User: How can an antibody grip a mostly helical surface where acidic and basic side chains lie close to aromatic ones? The target is an iron-only hydrogenase system regulator from Bacillota, possibly a single domain of it, and the binder is an antibody Fv.

Target: MEKDTAKEAAKEATKLAVIAIVVECEESVRELNELLHGWSNYIIGRMGIPHRERNVSLISIAMDAPADVISALSGNLGRINGVSAKVAYSKMPQQPVR

Starting binder: VH: QVQLQESGPGLVKPSETLSLTCTVSGFPVSKSNWHWVRQAPGKGLEWLGVIRHNGDTYYNTPFTSRLTISVDTSKNQFSLKLSSVTAADTAVYYCARERSNSFQHWGQGTLVTVSS VL: EIVLTQSPDFQSVTPKEKVTITCRASQSVEFLLHWYQQKPDQSPKLLIKHADTLMSGIPSRFSGSGSGTDFTLTINSLEAEDAATYYCQQVFTKVFTFGQGTKLEIK

Backbone model:
């Protein structure tokens, strides 16, 4: 109950987003996972699918975070060799706190 | 093992261009992000800029008009050019390799003195 | 521009004592802060990445903590070889910055 209320208040200061990630270098997967672990408090869901035949991994992460945090993660992912990232933001209207 | 070595003139005259090269061995220069950092005598570390694996460059604000970082894939090198130098640019210059957004491999550093 | 302010600038320390160095950021850098050690006439060496992750080969007497704006490097039971200058670094923005450094000397 209290966790749900605090979580709802934190959501009102944050945005929902999905980050689509393509990894084309296998040795970068460990670096990517270490980076994502640092943002684990903001990640609400993750899915990853390796495509071994093409040596590519496809990763999707759902986030609930301030815009700067989402932007910082996306920027840091782009620093990793063989990693591409794109962000899709929810357009949910913000509602007044009651 | 990844090794980095800075090279270039140790003495540069004021108003001229400081030019340094970092020779990389043990890793392709096209597949990492490469940084320049300097340290004036008795002072702290100052980040100058980066050339990323995709060719993008970002420079520290005071240097945006004077600094150029470039890559030569055929020689496995990356380079620094700093134009219009003054005595304030006297420093040890380091090249560094980024991994996990941190500098895990550094060159040994080369002192460049700006003097008449 | 994010400014990192270290404290103290200089400290003379006795072997086997606990040492604490702080780094304060002018705005939040989340966990994207690193610590480097630089001995005289040597290149910097990464000690701790991402605030608290000890690098391979670094003695366990070193530790890091903090997030947001306030960060701490701790050396539990200082050894003579730990005499060096220590720098924090933020990598939250595209422009990286270093703290001004903290020099440790042995009494």
């Amino acid at each position: 109950m209290e966790k749900d209320t605090a979580k709802e208040a934190a959501k009102e200061a944050t945005k929902l987003a999905v980050i689509a990630i393509v990894v084309e270098c296998e040795e970068s997967v460990r670096e990517l996972n270490e980076l994502l672990h640092g943002w684990s408090n903001y990640i609400i869901g993750r899915m990853g699918i390796p495509h071994r035949e093409r040596n590519v991994s496809l990763i999707s992460i759902a986030m609930d975070a301030p815009a700067d945090v989402i932007s910082a993660l996306s920027g840091n992912l782009g620093r990793i060799n063989g990693v591409s990232a794109k962000v899709a933001y929810s357009k949910m209207p913000q509602q007044p706190v009651r | 093992q990844v090794q980095l070595q800075e090279s270039g003139p140790g003495l540069v005259k004021p108003s001229e261009t400081l030019s340094l090269t970092c020779t990389v061995s043990g890793f392709p220069v096209s597949k990492s992000n490469w940084h320049w950092v300097r340290q004036a005598p008795g002072k702290g570390l100052e980040w100058l800029g980066v050339i990323r694996h995709n060719g993008d460059t970002y420079y520290n604000t005071p240097f945006t008009s004077r600094l150029t970082i470039s890559v030569d894939t055929s020689k496995n090198q990356f380079s620094l050019k700093l134009s219009s130098v003054t005595a304030a640019d006297t420093a040890v210059y380091y090249c560094a390799r980024e991994r996990s957004n941190s500098f895990q491999h550094w060159g040994q550093g080369t002192l460049v003195t700006v003097s008449s | 521009e994010i400014v990192l302010t270290q404290s103290p600038d200089f400290q003379s320390v006795t072997p086997k004592e606990k040492v604490t160095i702080t780094c304060r950021a002018s705005q939040s850098v989340e966990f994207l802060l690193h610590w480097y050690q630089q001995k005289p006439d040597q290149s910097p060496k990464l000690l701790i990445k991402h605030a608290d992750t000890l690098m391979s080969g670094i003695p366990s007497r070193f530790s890091g903590s903090g997030s947001g704006t306030d960060f701490t490097l701790t050396i539990n039971s200082l050894e003579a070889e730990d005499a060096a200058t220590y720098y924090c670094q933020q990598v939250f923005t595209k422009v990286f910055t270093f703290g001004q450094g903290t020099k440790l000397e042995i009494k």

Advisor: It has to cover nonpolar surface while finding partners for the charged and polar groups that it takes out of water. Every structure and binding effect here comes from computation rather than experiment. HC and LC mark the binder's heavy and light chains, and numbering runs sequentially along each chain.

User: LC F92, in CDR-L3, rests against target D68 and A72. Were the binder to carry LC F92->Y, how would it fare relative to the start?

Advisor: Likely better, so this mutant becomes the current lead. The tyrosine keeps the contact with target A72 but loses D68. HC N101 also loses its hydrogen bond to target N76, and LC E30 its contact with target V69. These changes don't explain the predicted gain.

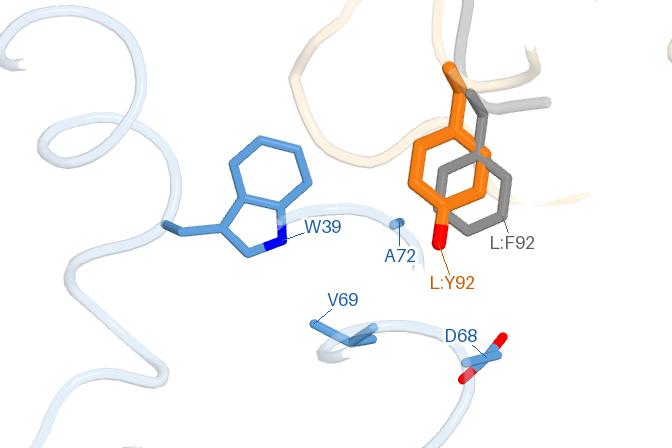
LC F92->Y is shown near target W39, D68, V69 and A72, with the old side chain gray, the new one orange and target residues blue. The close-ups each come from a single predicted structure, whose polar contacts are dashed; some don't hold up in repeat predictions, and the text doesn't count them.

User: Framework residue LC K49 forms a salt bridge with target E34. Does LC K49->V reduce affinity?

Advisor: Yes, predicted affinity falls sharply, and the lysine stays. The mutant cannot be placed reliably on the target. Valine is short and uncharged, so losing the salt bridge is the likely cause.

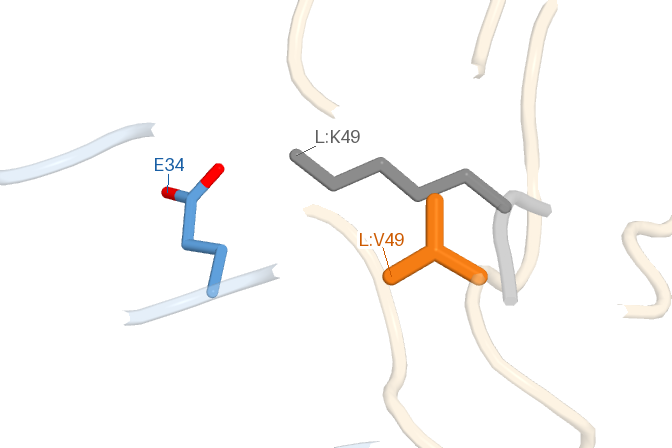
LC K49->V is shown with target E34.

User: HC S100, in CDR-H3, hydrogen-bonds to target E34 and, through its backbone, to target E31. Would HC S100->Y bind more weakly than the current lead, or more strongly?

Advisor: More strongly, the prediction says, and the mutation is carried forward. Tyrosine keeps the backbone bond and lies against target R30, E31 and E34, while LC H50 also gains contact with that E34. The ring probably covers the nonpolar stems of these charged side chains.

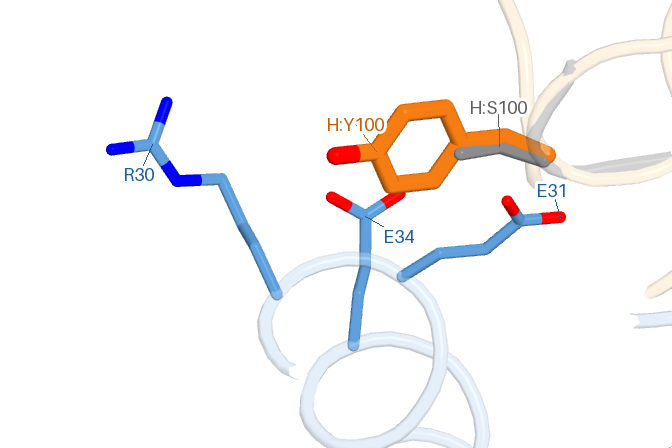
HC S100->Y is shown with target R30, E31 and E34.

User: HC N33, in CDR-H1, hydrogen-bonds to the backbone of target R79, and HC R52, in CDR-H2, puts a like charge near that arginine. LC Y92 touches target A72 and makes a backbone hydrogen bond to target N76. What is the expected outcome of HC N33->D + HC R52->S + LC Y92->I?

Advisor: Binding is expected to be greatly diminished, so the current lead stands. No dependable bound structure emerges. A lost hydrogen bond or the missing ring could be responsible, but the three effects can't be separated.

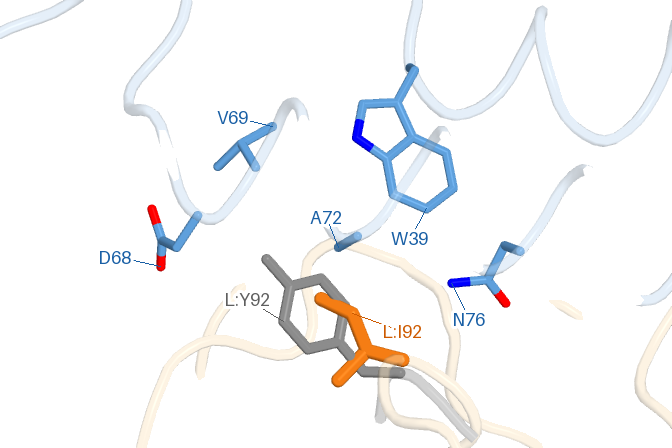
LC Y92->I is laid onto the earlier design's pose, near target W39, A72 and N76.

User: In CDR-H3, HC R99 grazes target E31, and HC N101 grazes target E31, L35 and N76. LC E30, in CDR-L1, lies against target Y42 and hydrogen-bonds to it. Would you expect HC R99->S + HC N101->W + LC E30->L to loosen the hold?

Advisor: Yes, the modelled hold loosens greatly, and none is kept. Yet the tryptophan contacts target E31, L35, R79 and I80 and hydrogen-bonds to N76, while the leucine meets target W39 and Y42. Crowding, or losing the hydrogen bond to Y42, may outweigh the added packing.

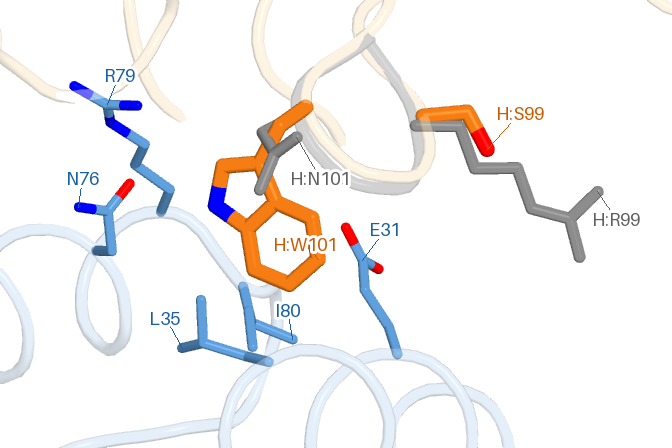
HC N101->W and HC R99->S are shown with target E31, L35, N76, R79 and I80.

User: HC K31, in CDR-H1, only brushes target N81, and HC E98, in CDR-H3, brushes target R79. HC N101 has the same light contacts as before. Tell me what HC K31->Y + HC E98->S + HC N101->M does to affinity.

Advisor: It lowers predicted affinity steeply, and the mutant is dropped. Its placement is uncertain. Removing an acid near target R79 or enlarging HC N101 might hurt, though neither is tested alone.

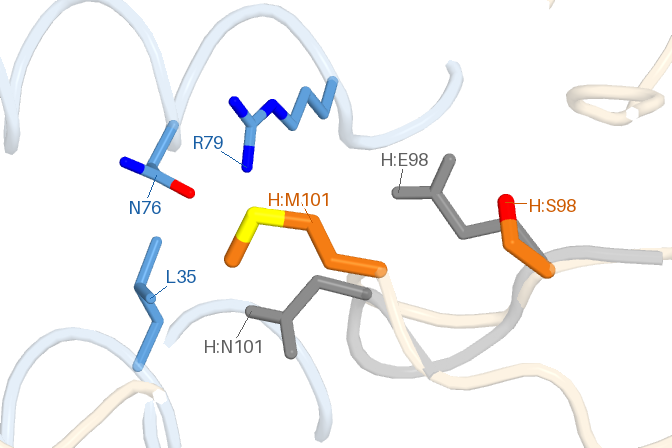
HC N101->M and HC E98->S are laid onto the earlier design's pose, with target L35, N76 and R79.

User: HC Y100 spans target R30, E31 and E34. How would HC Y100->H fare against the current lead?

Advisor: Likely worse, so tyrosine stays. Histidine keeps the backbone bond and packing at target E31, but its smaller ring seems unable to cover R30 and E34 too.

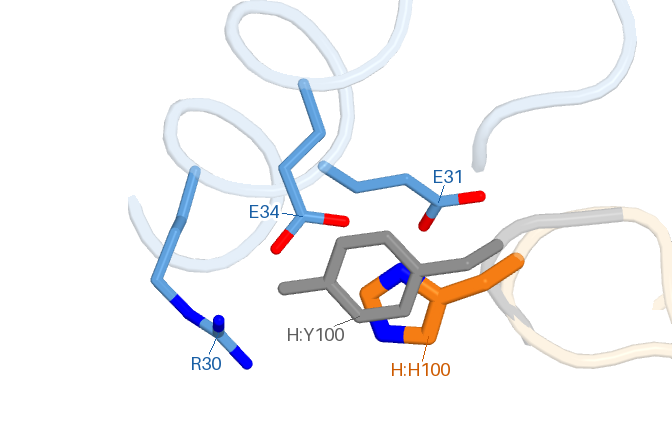
HC Y100->H is shown with target R30, E31 and E34.

User: LC F96, in CDR-L3, leans on target R79. Does LC F96->Q reduce affinity?

Advisor: No, predicted affinity seems steady, and the current lead is unchanged. Glutamine scarcely reaches target R79, which suggests that the ring's contact adds little.

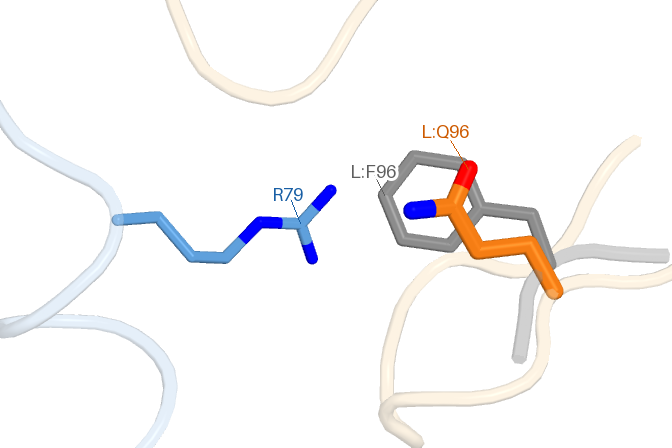
LC F96->Q is shown with target R79.

User: Would HC Y100->N, replacing the ring over target R30, E31 and E34 with an amide, bind more weakly or more strongly?

Advisor: More weakly, by the prediction, so it is set aside. Asparagine retains both interactions with target E31 and adds a hydrogen bond to E34, much like the original serine. That bond apparently can't replace the broader packing.

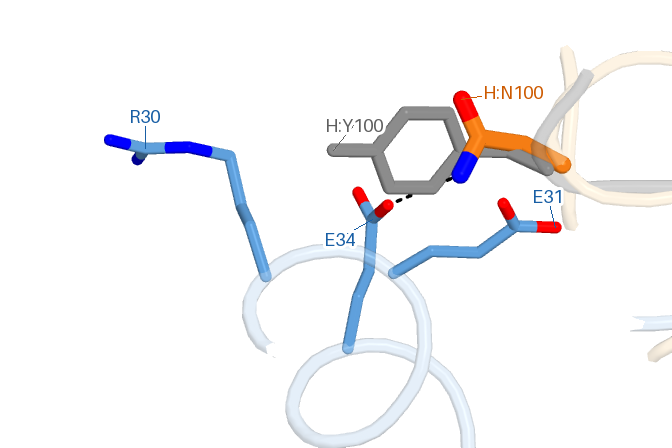
HC Y100->N is shown with target R30, E31 and E34.

User: LC L32, in CDR-L1, sits against target W39. LC Y92 meets target A72 and N76, and HC Y100 covers its charged patch. What is the expected outcome of HC Y100->F + LC L32->Y + LC Y92->S?

Advisor: Much poorer binding is predicted, and the current lead remains. There is no trustworthy complex to inspect. Extra bulk near target W39 or the lost ring at LC 92 could matter, so this doesn't show that HC Y100 needs its hydroxyl.

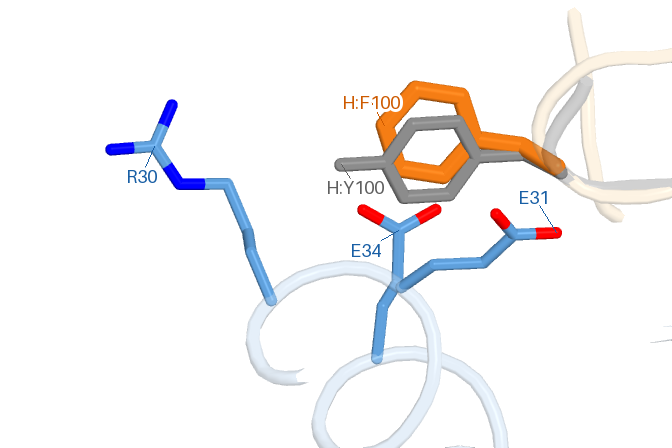
HC Y100->F is laid onto the earlier design's pose, with target R30, E31 and E34.

User: LC F31, in CDR-L1, covers target G38 and W39, while LC K94, in CDR-L3, skims target R79. HC Y100 still spans target R30, E31 and E34. Would you expect HC Y100->A + LC F31->Y + LC K94->R to loosen the hold?

Advisor: Yes, the computed hold is far looser, and all three are discarded. The binding geometry is unresolved. Losing the ring at HC 100 plausibly contributes, given the single mutants there, but the LC mutations may also cost something.

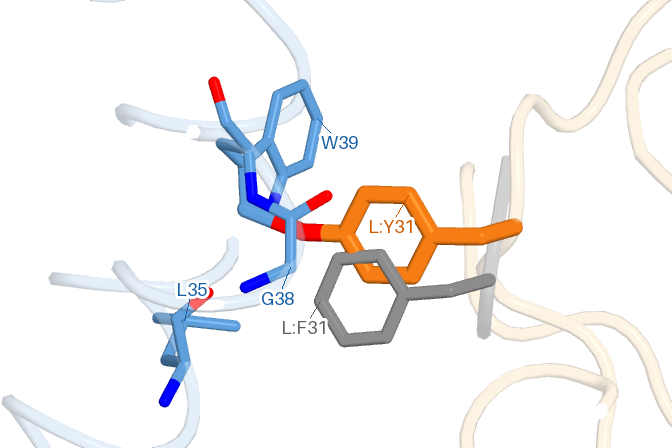
LC F31->Y is shown with target L35, G38 and W39.

User: HC R52 sits near the like charge of target R79, and HC R99 grazes target E31. LC V91, in CDR-L3, makes a backbone hydrogen bond to target R79. Tell me what HC R52->L + HC R99->K + LC V91->S does to affinity.

Advisor: It raises predicted affinity, and all three join the current lead. The leucine, lysine and serine only skim target R79, E31 and N76, respectively. Elsewhere, HC K31 gains contact with target N81, HC H53 settles against target R79, and HC N101 regains its bond to target N76. The backbone bond from LC 91 is lost, as is the contact of LC H50 with target E34. Relief of charge repulsion is a plausible reason for the gain, but no mutation is isolated, and the earlier combination that removed HC R52 fared badly.

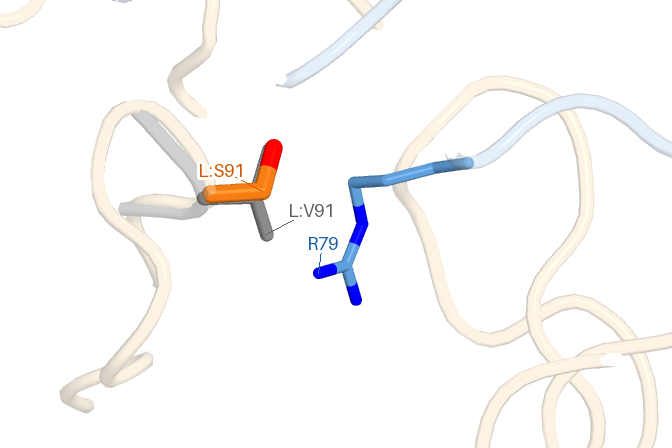
LC V91->S is shown with target R79.

User: In this lead, HC Y100 again lies across target R30, E31 and E34. Were the binder to carry HC Y100->E, how would it fare?

Advisor: Likely worse, so tyrosine is retained. Glutamate preserves the interactions with target E31 but gives up the wider packing, and it probably suffers repulsion from nearby target E34.

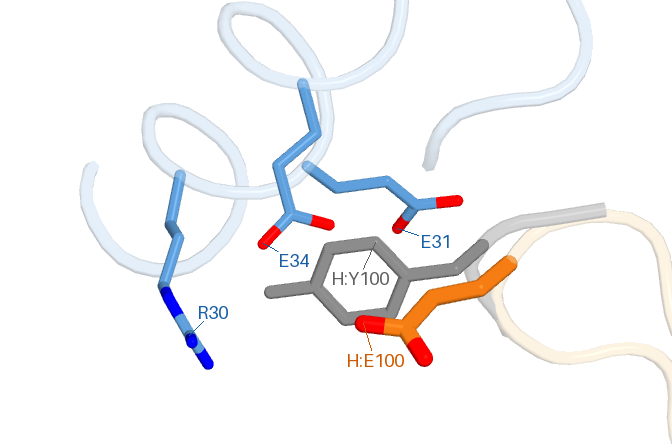
HC Y100->E is shown with target R30, E31 and E34.

User: HC H53, in CDR-H2, hydrogen-bonds to the backbone of target G78 and nestles against target R79, I80 and N81. HC S30, in CDR-H1, just reaches target N81, as LC K94 does target R79. Does HC S30->R + HC H53->R + LC K94->W reduce affinity?

Advisor: Yes, predicted affinity decreases, and the current lead stands. HC R30 finds no lasting contact. HC R53 bonds to the backbones of target G78 and I80 but keeps its packing only at N81, while LC W94 meets target G75 and R79. Losing the histidine's fit or adding positive charge near target R79 may be to blame.

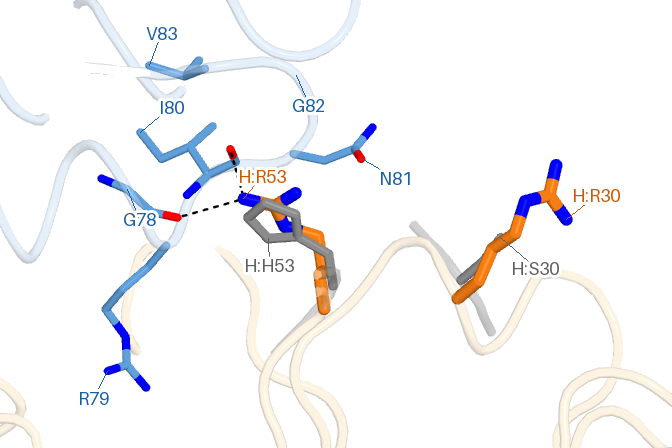
HC H53->R and HC S30->R are shown with target G78, R79, I80 and N81.

User: LC F31 rests on target G38 and W39. Would LC F31->V bind more weakly or more strongly?

Advisor: Probably neither, as predicted binding is roughly equal, and phenylalanine stays. Valine keeps contact with target G38 but loses W39, while HC H53 gains a hydrogen bond to the backbone of target R79. The ring may be dispensable, or the new bond may compensate.

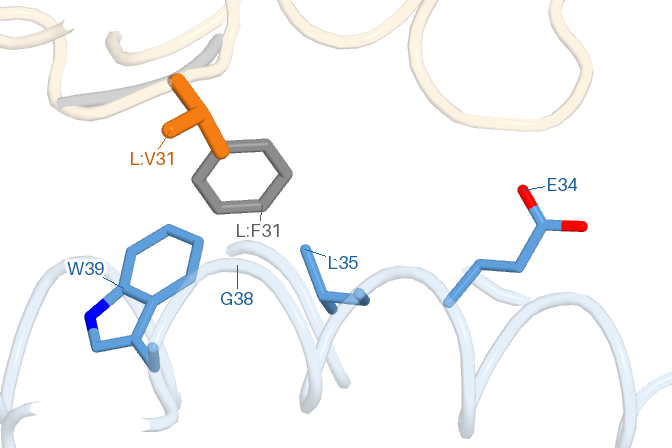
LC F31->V is shown with target E34, L35, G38 and W39.

User: Which design ranks best overall?

Advisor: The one carrying HC R52->L + HC R99->K + HC S100->Y + LC V91->S + LC F92->Y. It is predicted to bind far better than the start, with a confidently modelled interface.

Its sequence: VH: QVQLQESGPGLVKPSETLSLTCTVSGFPVSKSNWHWVRQAPGKGLEWLGVILHNGDTYYNTPFTSRLTISVDTSKNQFSLKLSSVTAADTAVYYCAREKYNSFQHWGQGTLVTVSS VL: EIVLTQSPDFQSVTPKEKVTITCRASQSVEFLLHWYQQKPDQSPKLLIKHADTLMSGIPSRFSGSGSGTDFTLTINSLEAEDAATYYCQQSYTKVFTFGQGTKLEIK

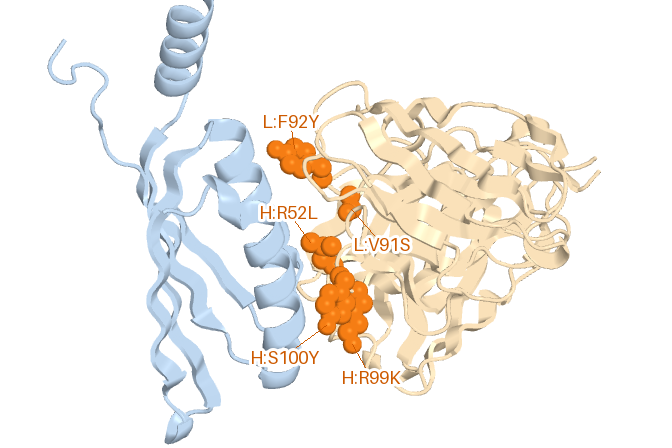
The whole final complex is shown with the target pale blue, the binder pale orange and side chains that differ from the start as orange spheres.

User: What does this target want from a binder?

Advisor: The predictions most clearly favor tyrosine at HC 100 across target R30, E31 and E34, lysine at LC 49 to pair with target E34, and tyrosine at LC 92, which in the best design touches target W39, A72 and N76.

Around target R79, they favor a set of residues whose individual roles are less certain. HC E98 supplies a salt bridge, HC N33 and HC H53 bond to the target backbone, and HC 52 is an uncharged leucine. HC N101 and LC E30 offer hydrogen bonds to target N76 and Y42, and LC L32 gives target W39 a nonpolar partner. LC 31 tolerates valine, and LC 96 glutamine.

The predictions argue against giving up the LC 49 salt bridge and against smaller or acidic residues at HC 100. More tentatively, they disfavor bulk at HC 101 and added positive charge near target R79.